Side-chain replacements in an antibody Fv against human PRELID2

The starting design was an antibody Fv that had no well-defined modelled position on its target, human PRELI domain-containing protein 2 (PRELID2).

Target: MGVSVDVHQVYKYPFEQVVASFLRKYPNPMDKNVISVKIMEEKRDESTGVIYRKRIAICQNVVPEILRKSLSTLVILCWKKVSILKVPNIQLEEESWLNPRERNMAIRSHCLTWTQYASMKEESVFRESMENPNWTEFIQRGRISITGVGFLNCVLETFASTFLRQGAQKGIRIMEMLLKEQCGAPLAE

Starting Fv: VH: QVQLQESGAGLVKPSETLSLTCGVAGGSFSGYYWSWIRQPPGKGLEWIGEIYHSGSTSYNPSLKSRVTISVDTSKSQFSLKLSSVTAADTAVYYCARDEWYYDLSGYFDYWGQGTLVTVSS VL: DIQMTQSPSILSASVGDRVTITCRASQSISSWLAWYQQKPGKAPTLVIYDASSLESGVPSRFSGTESGTEFTLTISSLQPDDFATYYCQQYDSYPLTFGQGTKLEIK

Structure prediction before any mutation:
Amino acid sequence: MGVSVDVHQVYKYPFEQVVASFLRKYPNPMDKNVISVKIMEEKRDESTGVIYRKRIAICQNVVPEILRKSLSTLVILCWKKVSILKVPNIQLEEESWLNPRERNMAIRSHCLTWTQYASMKEESVFRESMENPNWTEFIQRGRISITGVGFLNCVLETFASTFLRQGAQKGIRIMEMLLKEQCGAPLAE
Amino acid sequence: QVQLQESGAGLVKPSETLSLTCGVAGGSFSGYYWSWIRQPPGKGLEWIGEIYHSGSTSYNPSLKSRVTISVDTSKSQFSLKLSSVTAADTAVYYCARDEWYYDLSGYFDYWGQGTLVTVSS
Amino acid sequence: DIQMTQSPSILSASVGDRVTITCRASQSISSWLAWYQQKPGKAPTLVIYDASSLESGVPSRFSGTESGTEFTLTISSLQPDDFATYYCQQYDSYPLTFGQGTKLEIK
């Protein structure tokens, strides 16, 4: 069983400004707990101008703390029964394809930790809005599938999807704050 | 053009393991999800599972305990193993690519030709 | 699991007809739905993605629409090459699931 989390946001700023803000201070959705971020690969396709980048983030594992603070007794029991959730760090892989000529950027990320029991992937697109070329559309979809813990799969998937949605909403607020600081008021129209 | 080709034994005995490999040519292997999908003769399609080049997998819960999908990125190949097969596992098996680039993925834009695997004593 | 229920199971039609095939999801799937065409002995081929976007190389007589949890594939003027089995597939949630298929056959 798996769950999906969808986010759709329009930033009232041009593509180049939105991407610049995204790349500066928000490369990782878990910014308070990011231990390190390392660029593993970067390539530019000279014929298209597309810039590919692969990054690995190592983050402090906050899942045990979040589960302990859960209101659900069943979620707390899951945490106590599944020792793999207690690893000290998690690894996230992020790949990006920035296309300056077409004014879009695709991003894929997934968790490298817990791969025996879980598939956690996230896909995002920044692109010029069809409604206004001075605006940027952001679409993000996260998918989570947990196997190997029996009847608790659905409970853990539901909790993980809530966590991902809250993280995405936090990321949107950070982006709006950065854009306002760097670029001023949103563009009208 | 991306091309996918299934290979493996077309006849498997009950209780044994079905094993298939999909070779990928004509495009990038990295950055995509790769799926196995099957179709019993005269019936509909069933998604078996997917794998990313990093080895991250998702499986259909209906097949959960019997399926292993693996990847060999150096050969641009991914594989399916389905254990403890029965006659119900007789089907055409397809490999497929999840569409990527600028659209959110989850649908299959390139398919292999399919290979029939028959489970018979 | 999200169930995808197609109707009708079999559709008989003549060349030139306007035909519609429906697919209903058991819960909201936004626009995350694809349509495939499959001819006997061949692999499926993508026709529509994201509920309404036409895949490159697919004739413009094919179109897709959505309303709530119902999705419709329309062929505006049926051609001989269009007789096939059609499948919908959702990609909102795991496991990825297909409809049971609609066979479009000559009347």
């Amino acid at each position: 069983m798996g769950v999906s989390v969808d986010v759709h946001q329009v930033y009232k700023y041009p593509f180049e400004q939105v991407v610049a803000s995204f790349l500066r201070k928000y490369p990782n959705p878990m910014d308070k707990n990011v231990i390190s971020v390392k660029i593993m690969e970067e390539k530019r396709d000279e014929s298209t101008g597309v810039i590919y980048r692969k990054r690995i983030a190592i983050c402090q594992n906050v899942v045990p703390e979040i589960l302990r603070k859960s209101l659900s007794t069943l979620v707390i029991l899951c945490w106590k029964k599944v020792s793999i959730l207690k690893v000290p760090n998690i690894q996230l892989e992020e790949e990006s394809w920035l296309n300056p000529r077409e004014r879009n950027m695709a991003i894929r990320s997934h968790c490298l930790t817990w791969t025996q029991y879980a598939s956690m992937k996230e896909e995002s697109v920044f692109r010029e809005s069809m409604e206004n070329p001075n605006w940027t559309e952001f679409i993000q979809r996260g998918r989570i599938s947990i196997t190997g813990v029996g009847f608790l799969n659905c409970v853990l998937e539901t909790f993980a999807s809530t966590f991902l949605r809250q993280g995405a909403q936090k990321g949107i607020r950070i982006m709006e704050m950065l854009l306002k600081e760097q670029c001023g008021a949103p563009l009208a129209e | 053009q991306v091309q996918l080709q299934e290979s493996g034994a077309g006849l498997v005995k009950p209780s044994e393991t079905l094993s298939l490999t999909c070779g990928v040519a004509g495009g990038s292997f990295s950055g995509y999800y790769w799926s196995w999908i099957r179709q019993p003769p005269g019936k509909g399609l069933e998604w078996i599972g997917e794998i990313y080049h990093s080895g991250s997998t998702s499986y259909n819960p209906s097949l959960k305990s019997r399926v292993t999908i693996s990847v060999d990125t150096s050969k641009s190949q991914f594989s399916l193993k389905l254990s403890s097969v029965t006659a119900a596992d007789t089907a055409v098996y397809y490999c497929a690519r999840d569409e990527w680039y600028y659209d959110l993925s989850g649908y299959f834009d390139y398919w292999g030709q399919g290979t029939l695997v028959t489970v018979s004593s | 699991d999200i169930q995808m229920t197609q109707s009708p199971s079999i559709l008989s039609a003549s060349v030139g007809d306007r035909v519609t095939i429906t697919c209903r999801a058991s819960q909201s799937i936004s626009s995350w739905l694809a349509w495939y065409q499959q001819k006997p002995g061949k692999a499926p081929t993508l026709v529509i993605y994201d509920a309404s976007s036409l895949e490159s190389g697919v004739p413009s007589r094919f179109s897709g629409t959505e309303s709530g949890t119902e999705f419709t594939l329309t062929i505006s003027s049926l051609q001989p090459d269009d007789f096939a089995t059609y499948y919908c597939q959702q990609y909102d949630s795991y496991p990825l699931t297909f409809g049971q298929g609609t066979k479009l056959e000559i009347k």

All structures and binding outcomes here were predicted computationally, not measured. H: and L: mark the binder's heavy and light chains, and unprefixed residues belong to the target. Numbering is sequential along each chain. Each trial modified the incumbent, the best design so far.

Trial 1 combined H:W100D in CDR-H3 with L:D92T in CDR-L3. Neither old residue had assignable contacts. The pair was computed to be neutral, leaving the Fv unplaced, and was dropped.

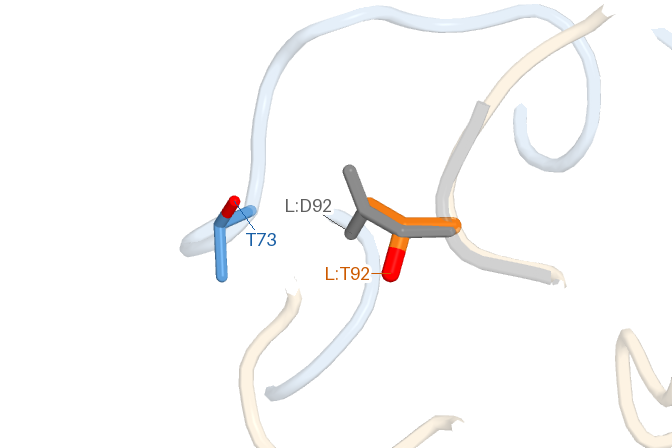
L:D92T near T73, with the old binder overlaid on the new pose (old side chain gray, new orange, target residues blue). Dashes in these pictures mark polar contacts in a single prediction; the text counts only contacts that most of the models share.

Trial 2 made H:S58N in CDR-H2, where the serine likewise had no defined partner. Predicted stability stayed equally poor. The neutral amide produced no settled pose, and the starting design remained the incumbent.

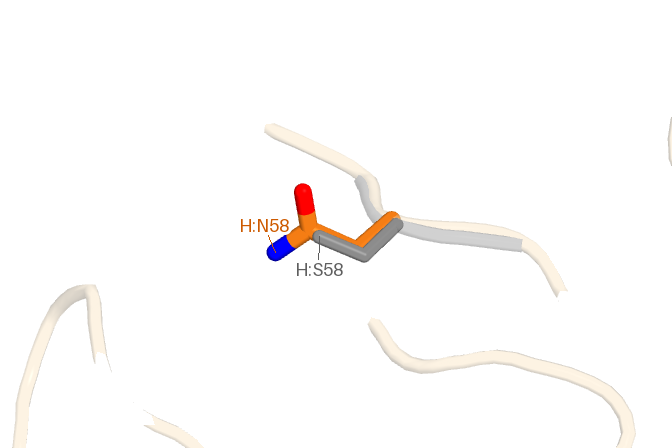
H:S58N, old binder overlaid on the new pose, with no target residue close enough to draw.

Trial 3 replaced the same serine through H:S58D. This was predicted to stabilize the complex greatly and became the incumbent. The Fv now docked, with H:D58 hydrogen-bonding to S119 and forming a salt bridge with K121 on a target strand. Since the similarly sized asparagine had not helped, the negative charge probably made the difference.

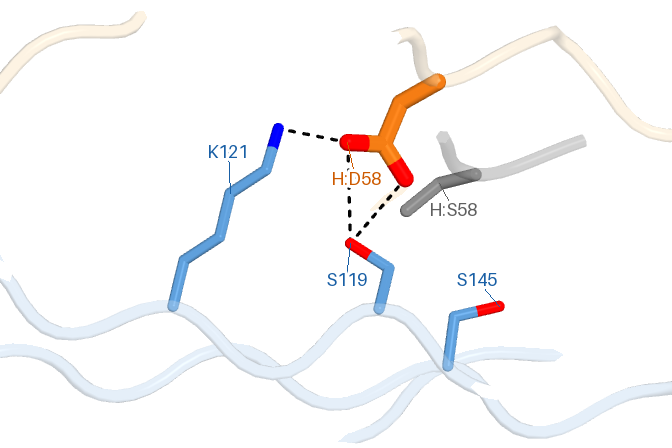
H:S58D with S119, K121 and S145.

Trial 4 paired H:D58S with L:S30Y in CDR-L1. The aspartate had held S119 and K121, while L:S30 had grazed D6. The result was computed to be strongly unfavorable and was discarded. The pose dissolved, which losing the salt bridge could explain without any effect from the tyrosine.

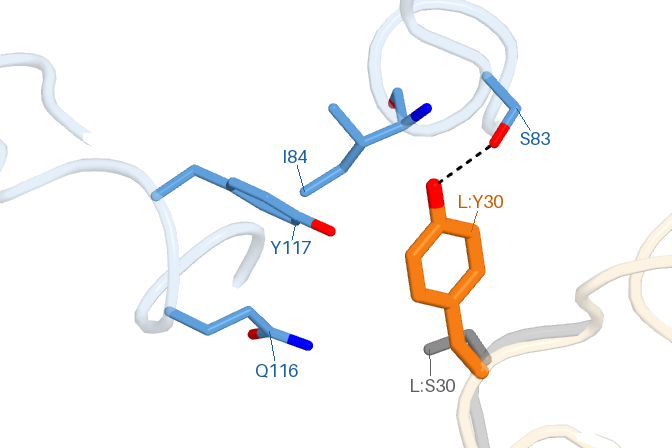
L:S30Y with S83, I84, Q116 and Y117, old binder overlaid on the new pose.

Trial 5 joined H:H53Y, at a CDR-H2 histidine lightly touching E95, with H:D58S at the partner of S119 and K121. Together they were predicted to destabilize the complex severely, and the incumbent stayed. No reliable docking remained, so tyrosine at this position apparently could not compensate for the missing aspartate.

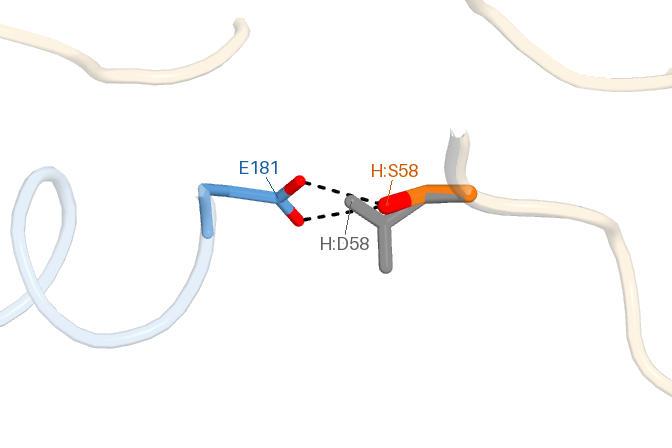
H:D58S with E181, old binder overlaid on the new pose.

Trial 6 combined the same H:D58S with H:S105D and H:G106A in CDR-H3. H:S105 had hydrogen-bonded to E123, R141 and R143, whereas H:G106 had no persistent contact. Computed to be highly unfavorable, the set was rejected. The Fv lost its placement. An aspartate beside E123 might be repelled, but the reversion alone could account for the outcome.

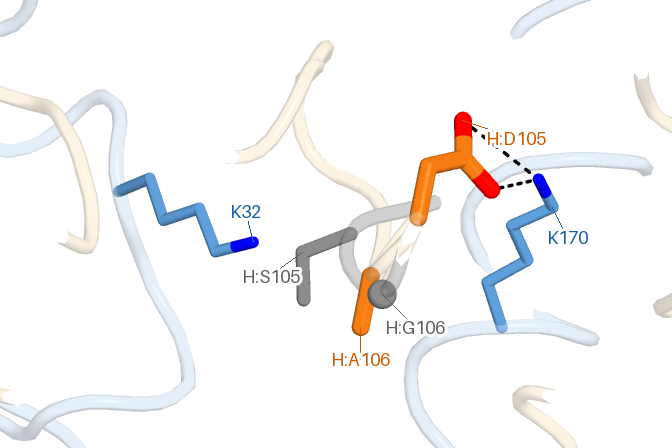
H:S105D and H:G106A with K32 and K170, old binder overlaid on the new pose.

Trial 7 made H:S56Y and H:D58S in CDR-H2. H:S56 had only brushed K121, the aspartate's salt-bridge partner. The pair was predicted to stabilize the complex and became the incumbent. H:Y56 lay against H110, T115 and S119 and hydrogen-bonded to the backbones of C111 and M120, while H:S58 kept a bond to S119. This design differed from the start only by H:S56Y, so the tyrosine's broad ring and hydroxyl seemed to offer another way to anchor the loop.

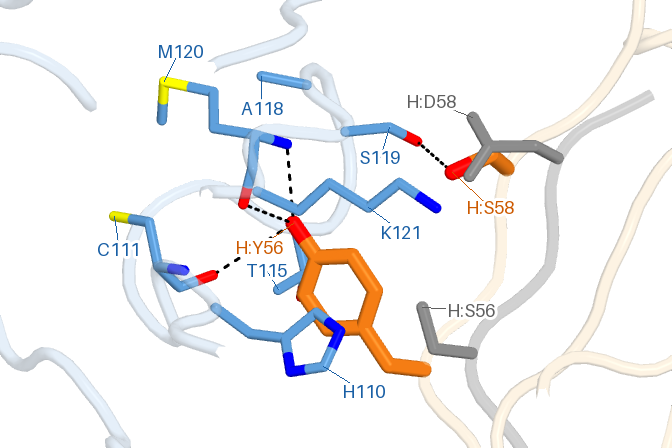
H:S56Y and H:D58S with H110, C111, T115, A118, S119, M120 and K121.

Trial 8 introduced H:S54R, H:S58N and L:S30R. H:S58 had bonded to S119, and H:S54 and L:S30 had skimmed E93 and D6, respectively. A large destabilization was predicted, and none was kept. No dependable pose survived, although both arginines replaced residues near acidic groups. Their bulk, or added positive charge against a face rich in basic residues, may have hurt, but no replacement was isolated.

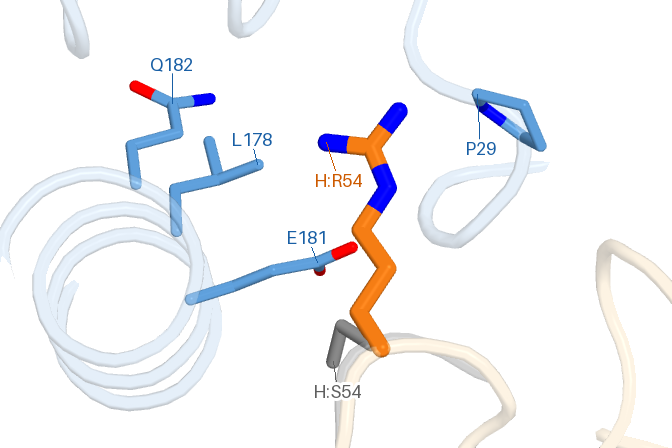
H:S54R with P29, L178, E181 and Q182, old binder overlaid on the new pose.

Trial 9 tested H:S105Q alone. The serine had hydrogen-bonded to K121, E123 and R143 through its side chain, and to E123 and R141 through its backbone. Glutamine was computed to be very unfavorable, so serine stayed. The docking became uncertain, probably because the longer side chain could not fit a compact polar network that held the loop's backbone close to the target.

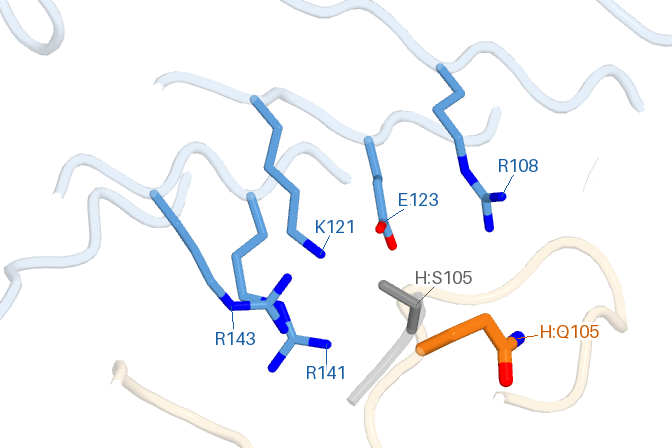
H:S105Q with R108, K121, E123, R141 and R143.

Trial 10 comprised H:Y56S, H:W100S and H:Y101W. H:Y56 had occupied the patch around H110, H:W100 had rested against W97, A106 and R108, and H:Y101 had lacked a regular partner. The combination was predicted to destabilize the complex greatly and was dropped. The Fv was again unplaced. Removing the tyrosine anchor was probably sufficient, which left the CDR-H3 changes hard to judge.

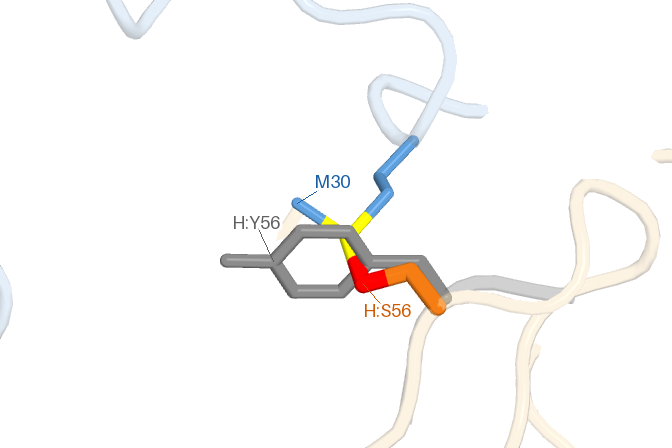
H:Y56S with M30, old binder overlaid on the new pose.

Trial 11 brought together H:S58D and the CDR-H3 replacements H:E99L and H:L104F. H:S58 had bonded to S119, H:E99 had made no lasting contact, and H:L104 had sat against E123, S124, I139 and R141. The set was computed to be favorable and became the incumbent. H:D58 restored the K121 salt bridge, now alongside H:Y56. H:F104 kept the leucine's contacts and reached V125, while H:L99 just met R108. Elsewhere, H:Y101 took over contact with W97 from H:W100, and H:Y56 lost its bond to C111. Charge pairing and fuller packing plausibly helped, though their contributions could not be separated.

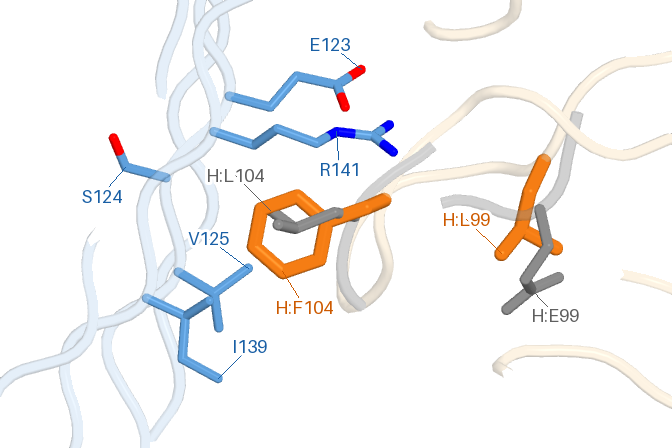
H:L104F and H:E99L with E123, S124, V125, I139 and R141.

Trial 12 coupled H:D98G in CDR-H3 with L:S30R. The aspartate had no consistent target contact, and the serine had grazed D6. The pair was predicted to be strongly destabilizing and was rejected. The pose was lost, which those sparse contacts did not explain. Glycine may have loosened the loop, or arginine may have fitted poorly.

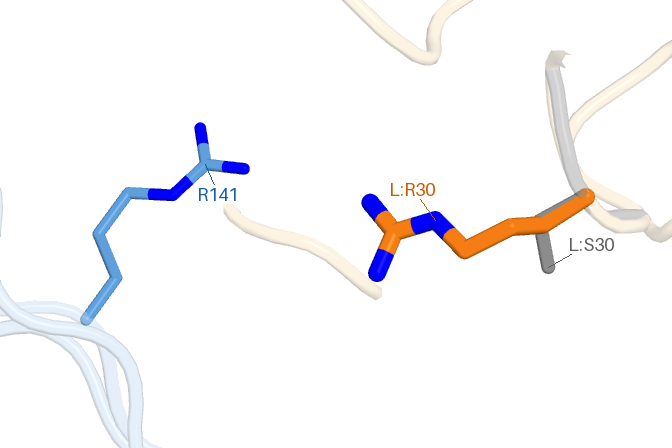
L:S30R with R141, old binder overlaid on the new pose.

Trial 13 combined H:D98G, at that noncontacting aspartate, with H:G106D, at a glycine lightly touching R143. This was computed to be highly unfavorable, and the incumbent stood. Despite the prospect of pairing with R143, no clear docking emerged. Crowding beside H:S105 or a changed loop shape could have been responsible.

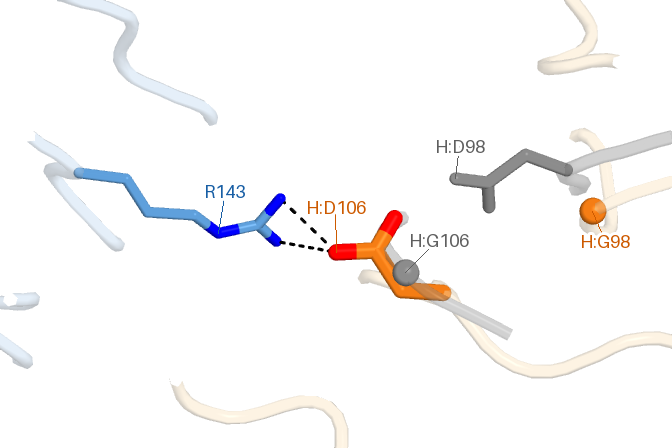
H:G106D and H:D98G with R143.

Trial 14 made H:D98G and H:W100T, neither old residue having a steady partner in the incumbent. The pair was predicted to destabilize the complex greatly and was discarded. A pose persisted, with H:T100 contacting and hydrogen-bonding to R108 and H:Y102 gaining bonds to the backbones of W97 and N99. However, H:Y33 lost its packing with R108, H:Y56 its packing with K121, and H:S105 its backbone bond to R143. The new bonds apparently did not repay that disturbance. Every design carrying H:D98G fared much worse, suggesting a structural role for the aspartate, although it was never replaced alone.

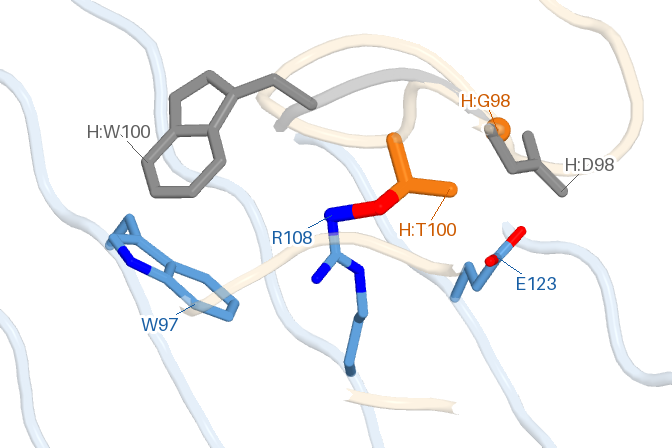
H:W100T and H:D98G with W97, R108 and E123.

The best design came from trial 11 and carried H:S56Y, H:S58D, H:E99L and H:L104F. It had a well-defined modelled interface and was computed to be far more favorable than the start.

Final Fv: VH: QVQLQESGAGLVKPSETLSLTCGVAGGSFSGYYWSWIRQPPGKGLEWIGEIYHSGYTDYNPSLKSRVTISVDTSKSQFSLKLSSVTAADTAVYYCARDLWYYDFSGYFDYWGQGTLVTVSS VL: DIQMTQSPSILSASVGDRVTITCRASQSISSWLAWYQQKPGKAPTLVIYDASSLESGVPSRFSGTESGTEFTLTISSLQPDDFATYYCQQYDSYPLTFGQGTKLEIK

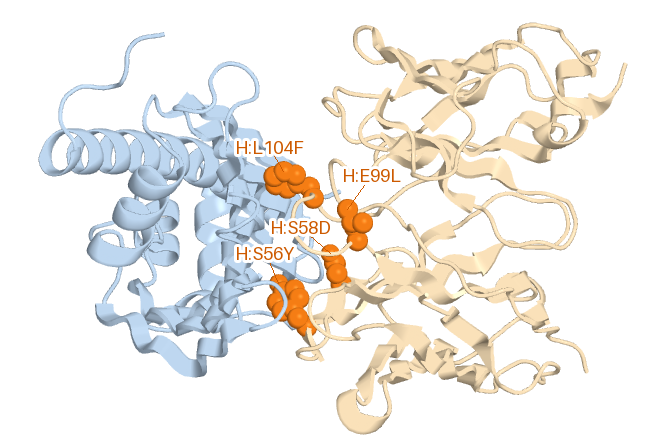
The final complex, with the target pale blue, the binder pale orange and side chains differing from the start as orange spheres.

Overall, the predictions favored a binder anchored to the target's strands through CDR-H2, with a carboxylate at H:58 for S119 and K121 and a tyrosine at H:56 for H110, T115 and the M120 backbone. Either established a pose, and the best design had both. In CDR-H3 they favored a small hydroxyl side chain at H:105 among E123, R141 and R143 and, less certainly, a large hydrophobic one at H:104 over V125 and I139. Unchanged residues supported these, including H:E50 and L:Y94 at K121, H:Y33 and H:Y52 at R108 and H110, and L:W32 at D6 and R141. The predictions argued against removing both CDR-H2 anchors or lengthening H:S105 to glutamine. On the weaker evidence of combined replacements, they also disfavored glycine at H:98, aspartate at H:106 and arginine at H:54 or L:30.